# Mutating a minibinder against a GIY-YIG domain-containing protein

The target was a GIY-YIG domain-containing protein from Alphaproteobacteria.

Target sequence: MVSKSERKAAVAAWQEVPKAAGVYALRCAASGEVWVGSAPDLATIENRVLFTLRQGGNPHRSLQAAWDAHGADGVVFERLEELDPETPGVARARALKDMAARWRERLSAVAI

Starting binder sequence: HLSEEERAKILGKFKIYVLWVQDYLEKKEEEERTEEEKRLFESIEEKFGKGDGFLEFFKMSLEEQAKIMSEFLSDKKNRELFERIVEKIKSQ

Co-folded model of the target and the binder:
Amino acid sequence: MVSKSERKAAVAAWQEVPKAAGVYALRCAASGEVWVGSAPDLATIENRVLFTLRQGGNPHRSLQAAWDAHGADGVVFERLEELDPETPGVARARALKDMAARWRERLSAVAI
Amino acid sequence: HLSEEERAKILGKFKIYVLWVQDYLEKKEEEERTEEEKRLFESIEEKFGKGDGFLEFFKMSLEEQAKIMSEFLSDKKNRELFERIVEKIKSQ
Repeated sequence: MVSKSERKAAVAAWQEVPKAAGVYALRCAASGEVWVGSAPDLATIENRVLFTLRQGGNPHRSLQAAWDAHGADGVVFERLEELDPETPGVARARALKDMAARWRERLSAVAI
Repeated sequence: HLSEEERAKILGKFKIYVLWVQDYLEKKEEEERTEEEKRLFESIEEKFGKGDGFLEFFKMSLEEQAKIMSEFLSDKKNRELFERIVEKIKSQ
């Protein structure tokens, strides 16, 4: 039997899993449309975007329309670039905005 | 007096709006947030969870969700700012 202290340490280690901040895209192969956004936690934003699309309540109308037309198989989430984890906390939001702007220009993407 | 079905519909919309507003506020630098926005963001995180915490909220019963939502909306200043941000998002 795993000790009580070992169980507590395992739980603490799991709860401390680092968040990956960065820039992401959704792509619709059928239309060629690309949407680019940023988030302080890419795993959270992936879950939130897909959840709102499944509910029909994503606020970005062109993205929701592409999802409605093509479904989960036709609109794909992709991580584009992770923010350097050493980026100071006060600079992170600005760095994410700049990174997303560069990717939007590169990919001719709609901002989300 | 609203039926249970009507209340569930309204709850469903407001749950989605919370996700919109949470994303909107998370994108801002902390220095860019007004004091009212900071207070609203703190309330959202407290009531609905940080990060993936919304997944646990959506698993609760509708009765529990409605109670938490009512508590969240009971703060007039937070409610008014929340609604203003929702309308801004709708108008994009």

All structures and binding effects here, however plausible, were computed rather than measured.

## E29R/G51Q

Both mutations fell in binder loops, where E29 rested against target A93 and R94, and G51 grazed target T44 and R48. Predicted affinity worsened sharply. No reliable pose emerged, so the starting design remained the parent sequence. Glutamine may have crowded a spot suited to glycine, or arginine may have been repelled by target R94.

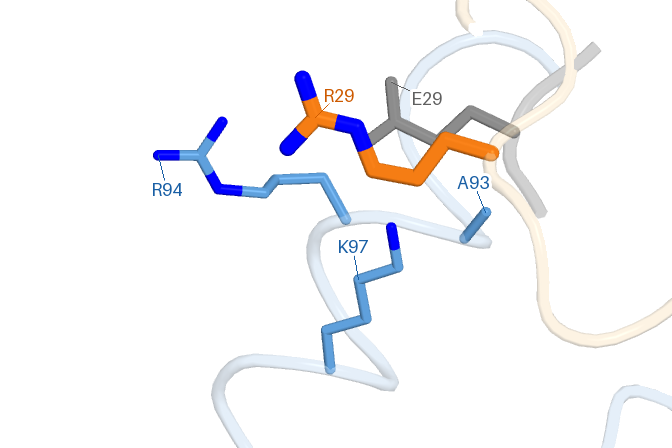
E29R on the parent's pose near target A93, R94 and K97, with the old side chain gray, the new one orange and target residues blue. These views use one predicted model apiece and draw its polar contacts as dashes; the description keeps to bonds found in a majority of the models.

## K27R/E32N

K27, in binder helix 1, hydrogen-bonded to the backbone of target I112, and loop residue E32 formed a salt bridge with target K97. With K27R/E32N applied, modelled binding was reduced. R27 kept the hydrogen bond, but neutral N32 found no lasting partner, making the lost salt bridge the likelier cause.

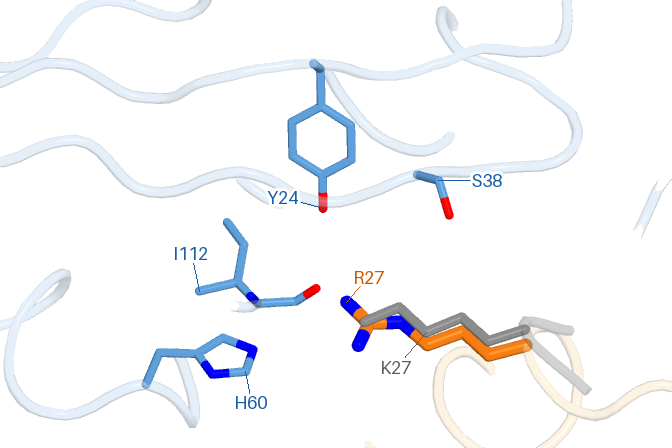
K27R beside target Y24, S38, H60 and I112.

## K50P/F54Y

Binder loop residue K50 had no stable contact, while F54 in helix 3 lay against target N47, R48 and F51. The pair was predicted to strengthen binding, and this variant became the parent sequence.

P50 settled against target V11 and W14. Y54 hydrogen-bonded to the backbone of target N47 and still touched R48, but left F51. Binder I16 also gained target F51 and T52, and binder E45 reached target V11. Proline plausibly stiffened the loop while covering a nonpolar patch, though neither mutation was tested alone.

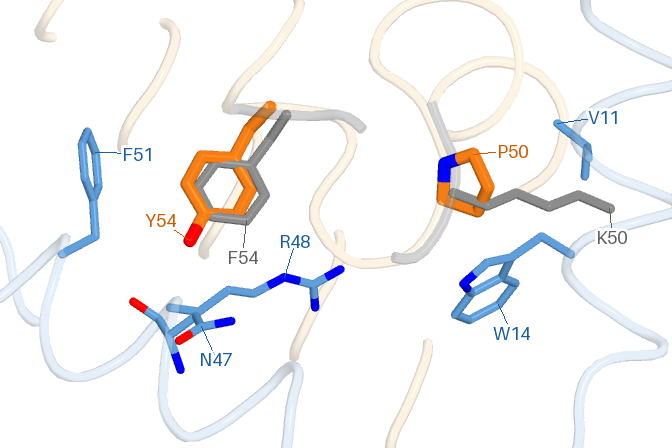
K50P and F54Y with target V11, W14, N47, R48 and F51.

## D23T/Y54F

D23 in binder helix 1 only brushed target I45 and R48, while Y54 held the backbone hydrogen bond to target N47. The binder bearing D23T/Y54F outperformed the parent sequence in the predictions and replaced it.

T23 hydrogen-bonded to target R48, and the restored F54 again lay against target N47, R48 and F51. Binder I16 lost target F51 and T52, and binder Q22 lost a hydrogen bond to target R48. The new threonine bond and recovered aromatic packing may have outweighed those losses.

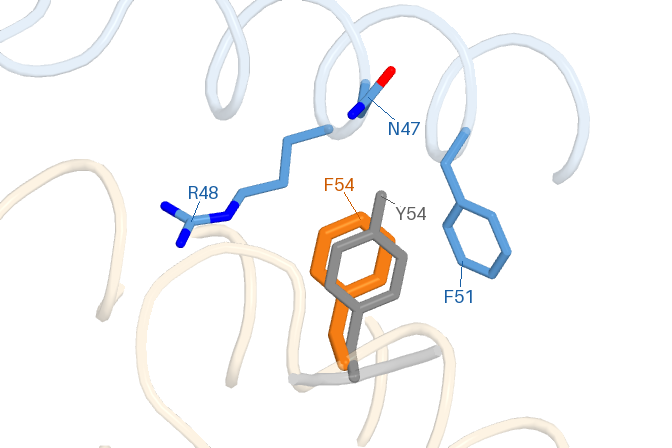
Y54F next to target N47, R48 and F51.

## E30P/F57Y

Neither binder E30, in a loop, nor F57, in helix 3, touched the target consistently. Predicted affinity for E30P/F57Y fell steeply.

The new residues made no steady contact either. Elsewhere, binder I16 and Q22 recovered their lost contacts, but binder E32, E46 and G51 parted from target K97, K8 and R48, respectively. The effect was probably indirect, perhaps through proline reshaping the loop or tyrosine disturbing the binder's own packing.

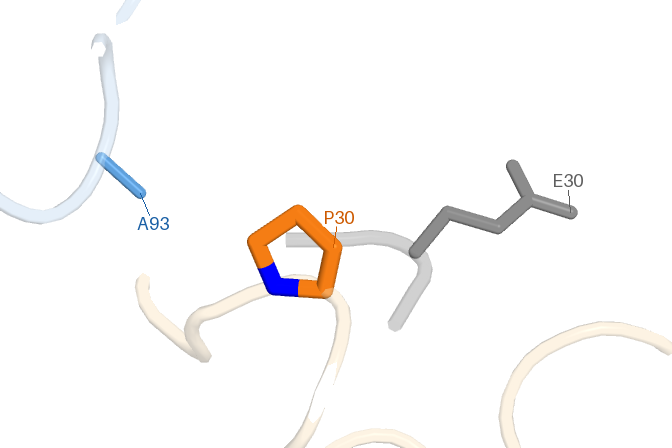
E30P near target A93, with the parent laid onto the new pose.

## K15L/E29G

K15 in binder helix 1 had no lasting contact, and loop residue E29 leaned on target A93. With K15L/E29G applied, computed binding was enhanced, and both mutations were carried forward.

L15 packed against target F51, binder I16 regained target F51 and T52, and G29 gave up the contact with target A93. Surrounding an exposed phenylalanine with more hydrocarbon is a plausible explanation, although extra loop flexibility from glycine could also have contributed.

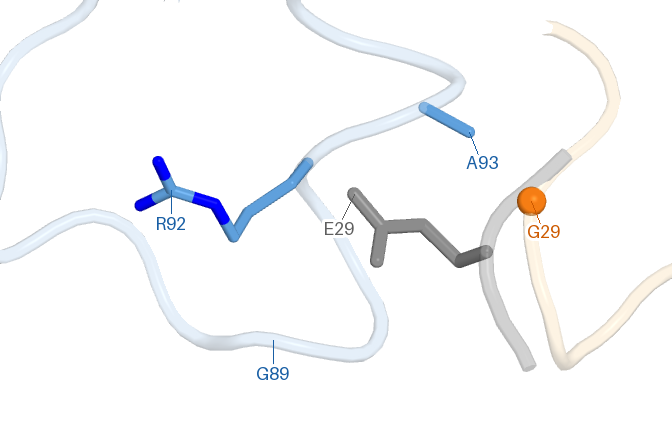
E29G alongside target G89, R92 and A93.

## F54I/F58Y

In binder helix 3, both phenylalanines touched target F51, and F54 also met target N47 and R48. This variant was predicted to weaken binding.

Y58 stayed on target F51, but I54 had no stable contact. Binder L55 picked up target N47 and F51, while binder L15 lost target F51 and binder I16 lost target T52. The shorter, branched isoleucine probably could not fill the space of a flat ring.

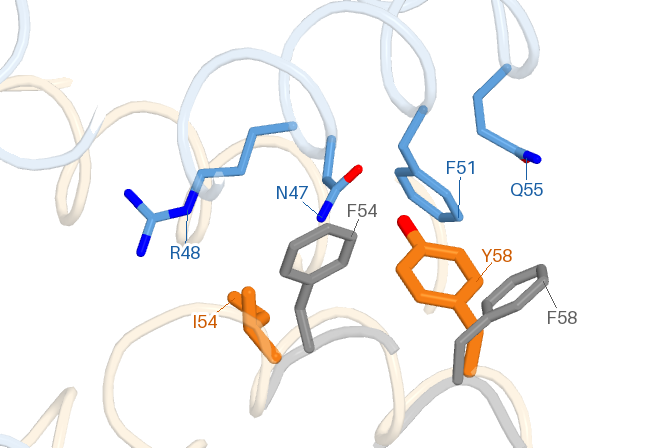
F54I and F58Y with target N47, R48, F51 and Q55.

## E26F/F54W

E26 in binder helix 1 formed a salt bridge with target R48, which binder F54 contacted along with target N47 and F51. The binder bearing E26F/F54W fell far short of the parent sequence in predicted binding and could not be placed reliably. Removing the arginine's charge partner, forcing in a larger ring, or both could have been responsible.

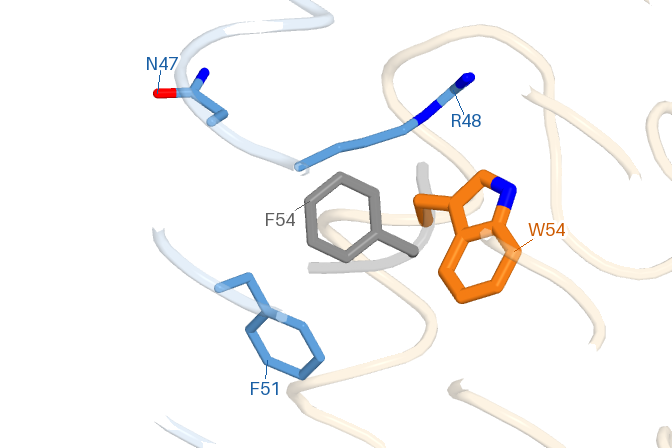
F54W laid onto the parent's pose near target N47, R48 and F51.

## W20N/F58H

W20 in binder helix 1 hydrogen-bonded to the backbone of target G57 and rested on P59, while binder F58 touched target F51. Predicted affinity dropped heavily.

Neither replacement held a contact, the pose shifted, and binder D52 stopped packing against target N47. Smaller, more polar side chains apparently could not cover the same surface. Asparagine can donate a hydrogen bond, but it lacks tryptophan's reach and broad face.

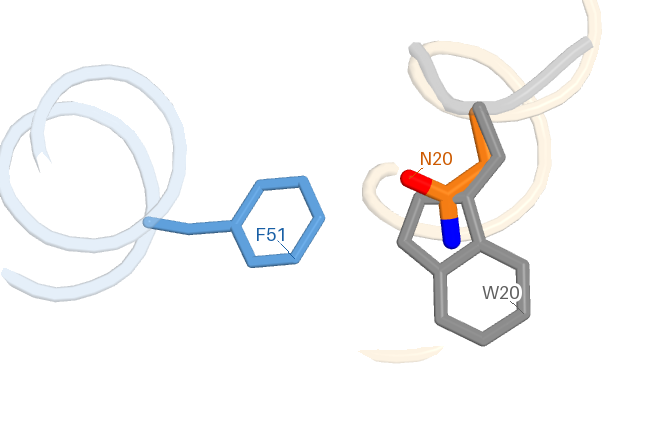
W20N and target F51, with the parent laid onto the new pose.

## L19E/E26F

In binder helix 1, L19 sat against target R48 and F51, and E26 paired with the same arginine. With L19E/E26F applied, expected binding was greatly reduced, and no dependable pose was found. Glutamate at position 19 may have buried a charge beside the target's aromatic ring. However, E26F had already appeared in a much weaker prediction and could have sufficed alone.

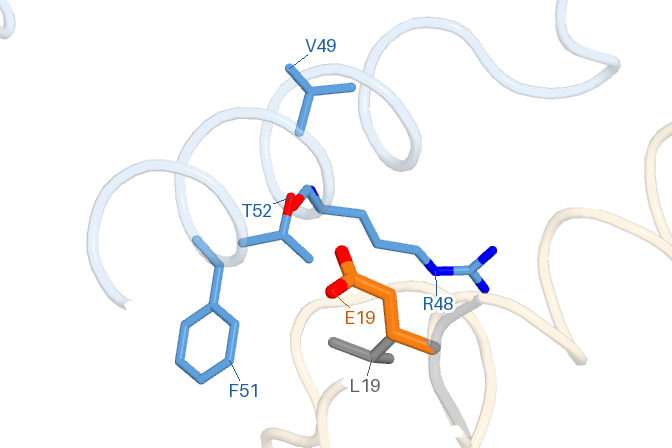
L19E laid onto the parent's pose near target R48, V49, F51 and T52.

## K27L/I89V

Binder K27 hydrogen-bonded to the backbone of target I112, while I89 in helix 5 only skimmed target P59. The pair was predicted to weaken binding severely, leaving the pose uncertain. Unlike lysine or arginine, leucine has no side-chain hydrogen-bond donor, which made K27L the more obvious suspect. Valine might also have loosened the binder's packing.

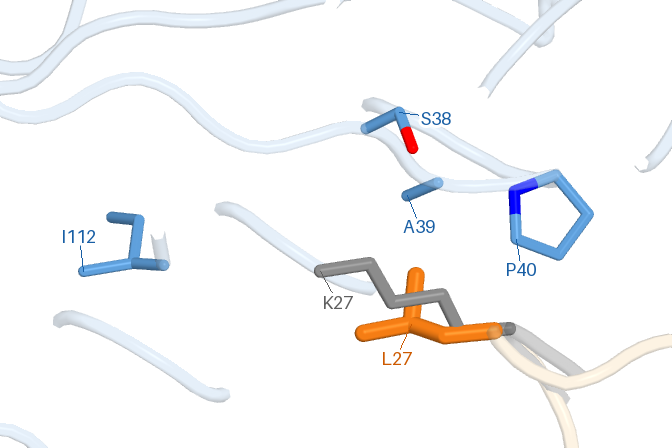
K27L laid onto the parent's pose near target S38, A39, P40 and I112.

## E46R/D52E

E46 in binder helix 2 lightly touched target K4, R7, K8 and V11, and loop residue D52 packed against and hydrogen-bonded to target N47. The binder bearing E46R/D52E underperformed the parent sequence by a wide predicted margin.

R46 lay against target K8, E52 kept both interactions with target N47, and binder K47 moved away from the like-charged target R7. These contacts did not explain so large a drop, though putting arginine beside a basic patch was probably unfavorable.

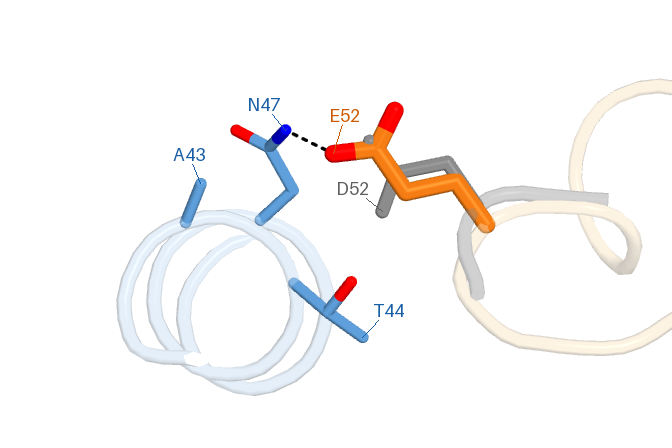
D52E beside target A43, T44 and N47.

## E45V/E46Q

In binder helix 2, E45 rested on target V11, and E46 bordered target K4, R7, K8 and V11. Computed affinity worsened greatly, with no trustworthy pose to inspect. Valine might seem a natural partner for target V11, but the pair removed two negative charges facing a basic helix, which likely cost electrostatic attraction.

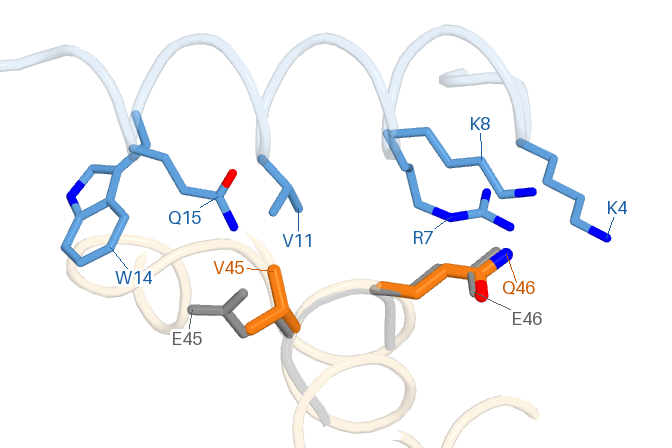
E45V and E46Q laid onto the parent's pose near target K4, R7, K8 and V11.

## E26H/I89L

Binder E26 supplied the salt bridge to target R48, and binder I89 made glancing contact with target P59. With E26H/I89L applied, modelled binding was much reduced and the pose was unresolved. Mostly neutral histidine would be a poor substitute for a carboxylate. That reading fitted both E26F variants too, although position 26 was never mutated alone.

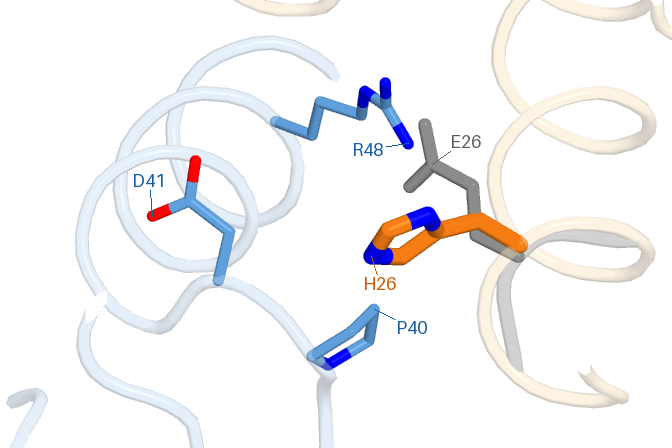
E26H laid onto the parent's pose near target P40, D41 and R48.

## E46R/P50I

Binder E46 sat at the edge of the target's basic patch, and binder P50 covered target V11 and W14. This variant was predicted to weaken binding substantially.

Neither new residue held a contact. Binder E45 left target V11, binder G51 lost its backbone hydrogen bond to target R48, and binder K47 drew away from target R7. Since isoleucine is also nonpolar, proline's shape may have mattered, though the charge reversal could equally have displaced this region.

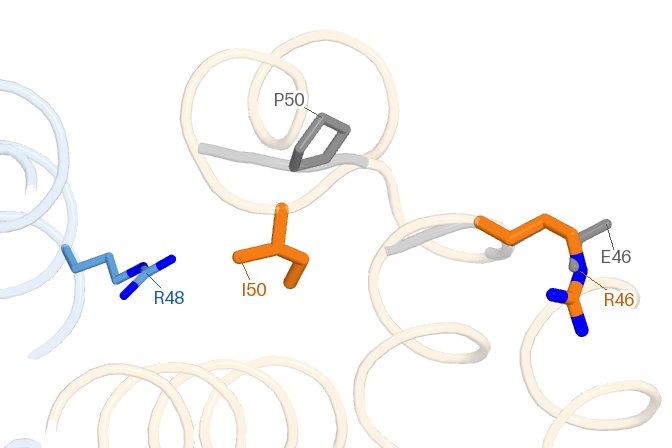
P50I and E46R with target R48, the parent laid onto the new pose.

## T23D/P50K

These mutations restored two starting residues, replacing binder T23, which hydrogen-bonded to target R48, and binder P50, which lay on target V11 and W14. The resulting binder trailed far behind the parent sequence in predicted binding.

D23 only grazed target I45 and R48, and K50 had no stable partner. Binder E45 lost target V11, binder K47 moved off target R7, and binder E26 gained target P40. This supported the value of T23 and P50 together without separating their contributions.

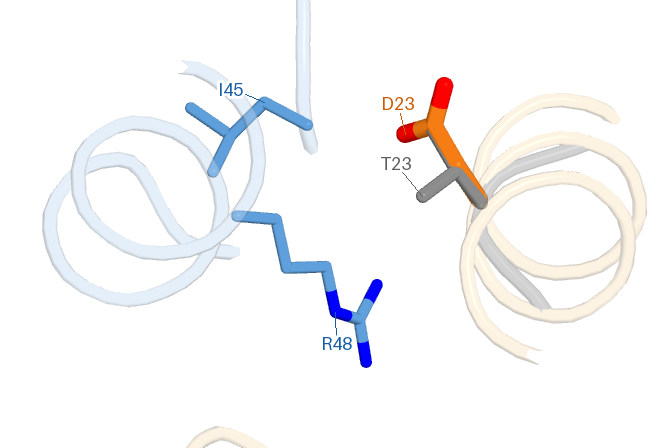
T23D next to target I45 and R48.

## Q22Y/D52S

Q22 in binder helix 1 leaned on target R48, and binder D52 hydrogen-bonded to target N47. Predicted affinity for Q22Y/D52S was far lower.

Y22 stayed on target R48, but S52 lost target N47 and merely brushed T44. Binder F54 also left target N47 and F51, while binder W20 and E26 gained packing against target G57 and P40, respectively. Serine may have been too short to secure the loop that positions binder F54, though a cost from tyrosine could not be excluded.

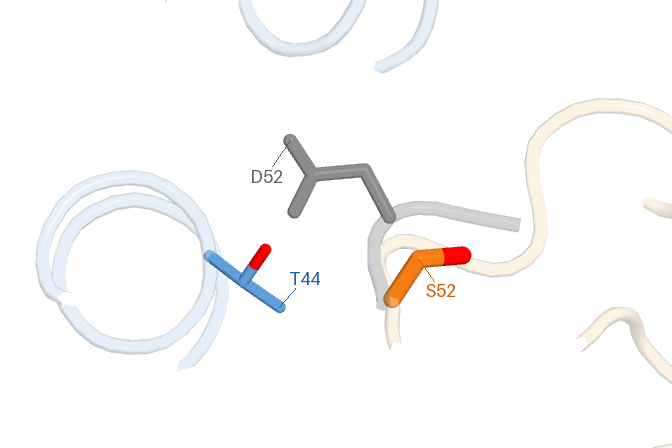
D52S near target T44, with the parent laid onto the new pose.

## K15L/D23T/E29G/K50P

The best design carried these four mutations. It was predicted to bind far better than the starting design, with a confidently modelled interface.

Final binder sequence: HLSEEERAKILGKFLIYVLWVQTYLEKKGEEERTEEEKRLFESIEEKFGPGDGFLEFFKMSLEEQAKIMSEFLSDKKNRELFERIVEKIKSQ

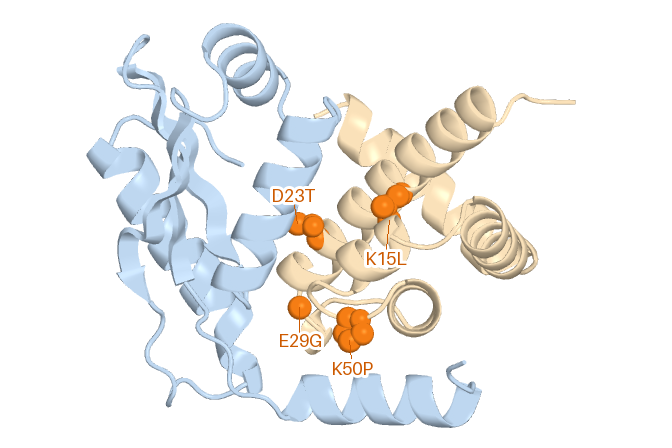
The final complex, with the target pale blue, the binder pale orange and side chains that differ from the start as orange spheres.

The predictions favored a binder built around target F51 and R48, although paired mutations left each residue's role an inference. Target F51 was best served by a nonpolar cluster of binder L15, I16, L19, F54 and F58. Target R48 took a salt bridge from binder E26 and hydrogen bonds from binder T23 and the G51 backbone.

Around that center, the models preferred binder P50 on target V11 and W14, the large ring of binder W20 at target G57 and P59, a donor such as binder K27 for the backbone of target I112, and binder D52 at target N47. They also favored acids at binder positions 45 and 46, near the target's basic helix.

The changes to avoid, by these predictions, were removing those acids or binder E26, putting polar residues into the nonpolar cluster, shrinking binder W20, replacing binder P50 or G51, and swapping binder F54 for isoleucine or tryptophan.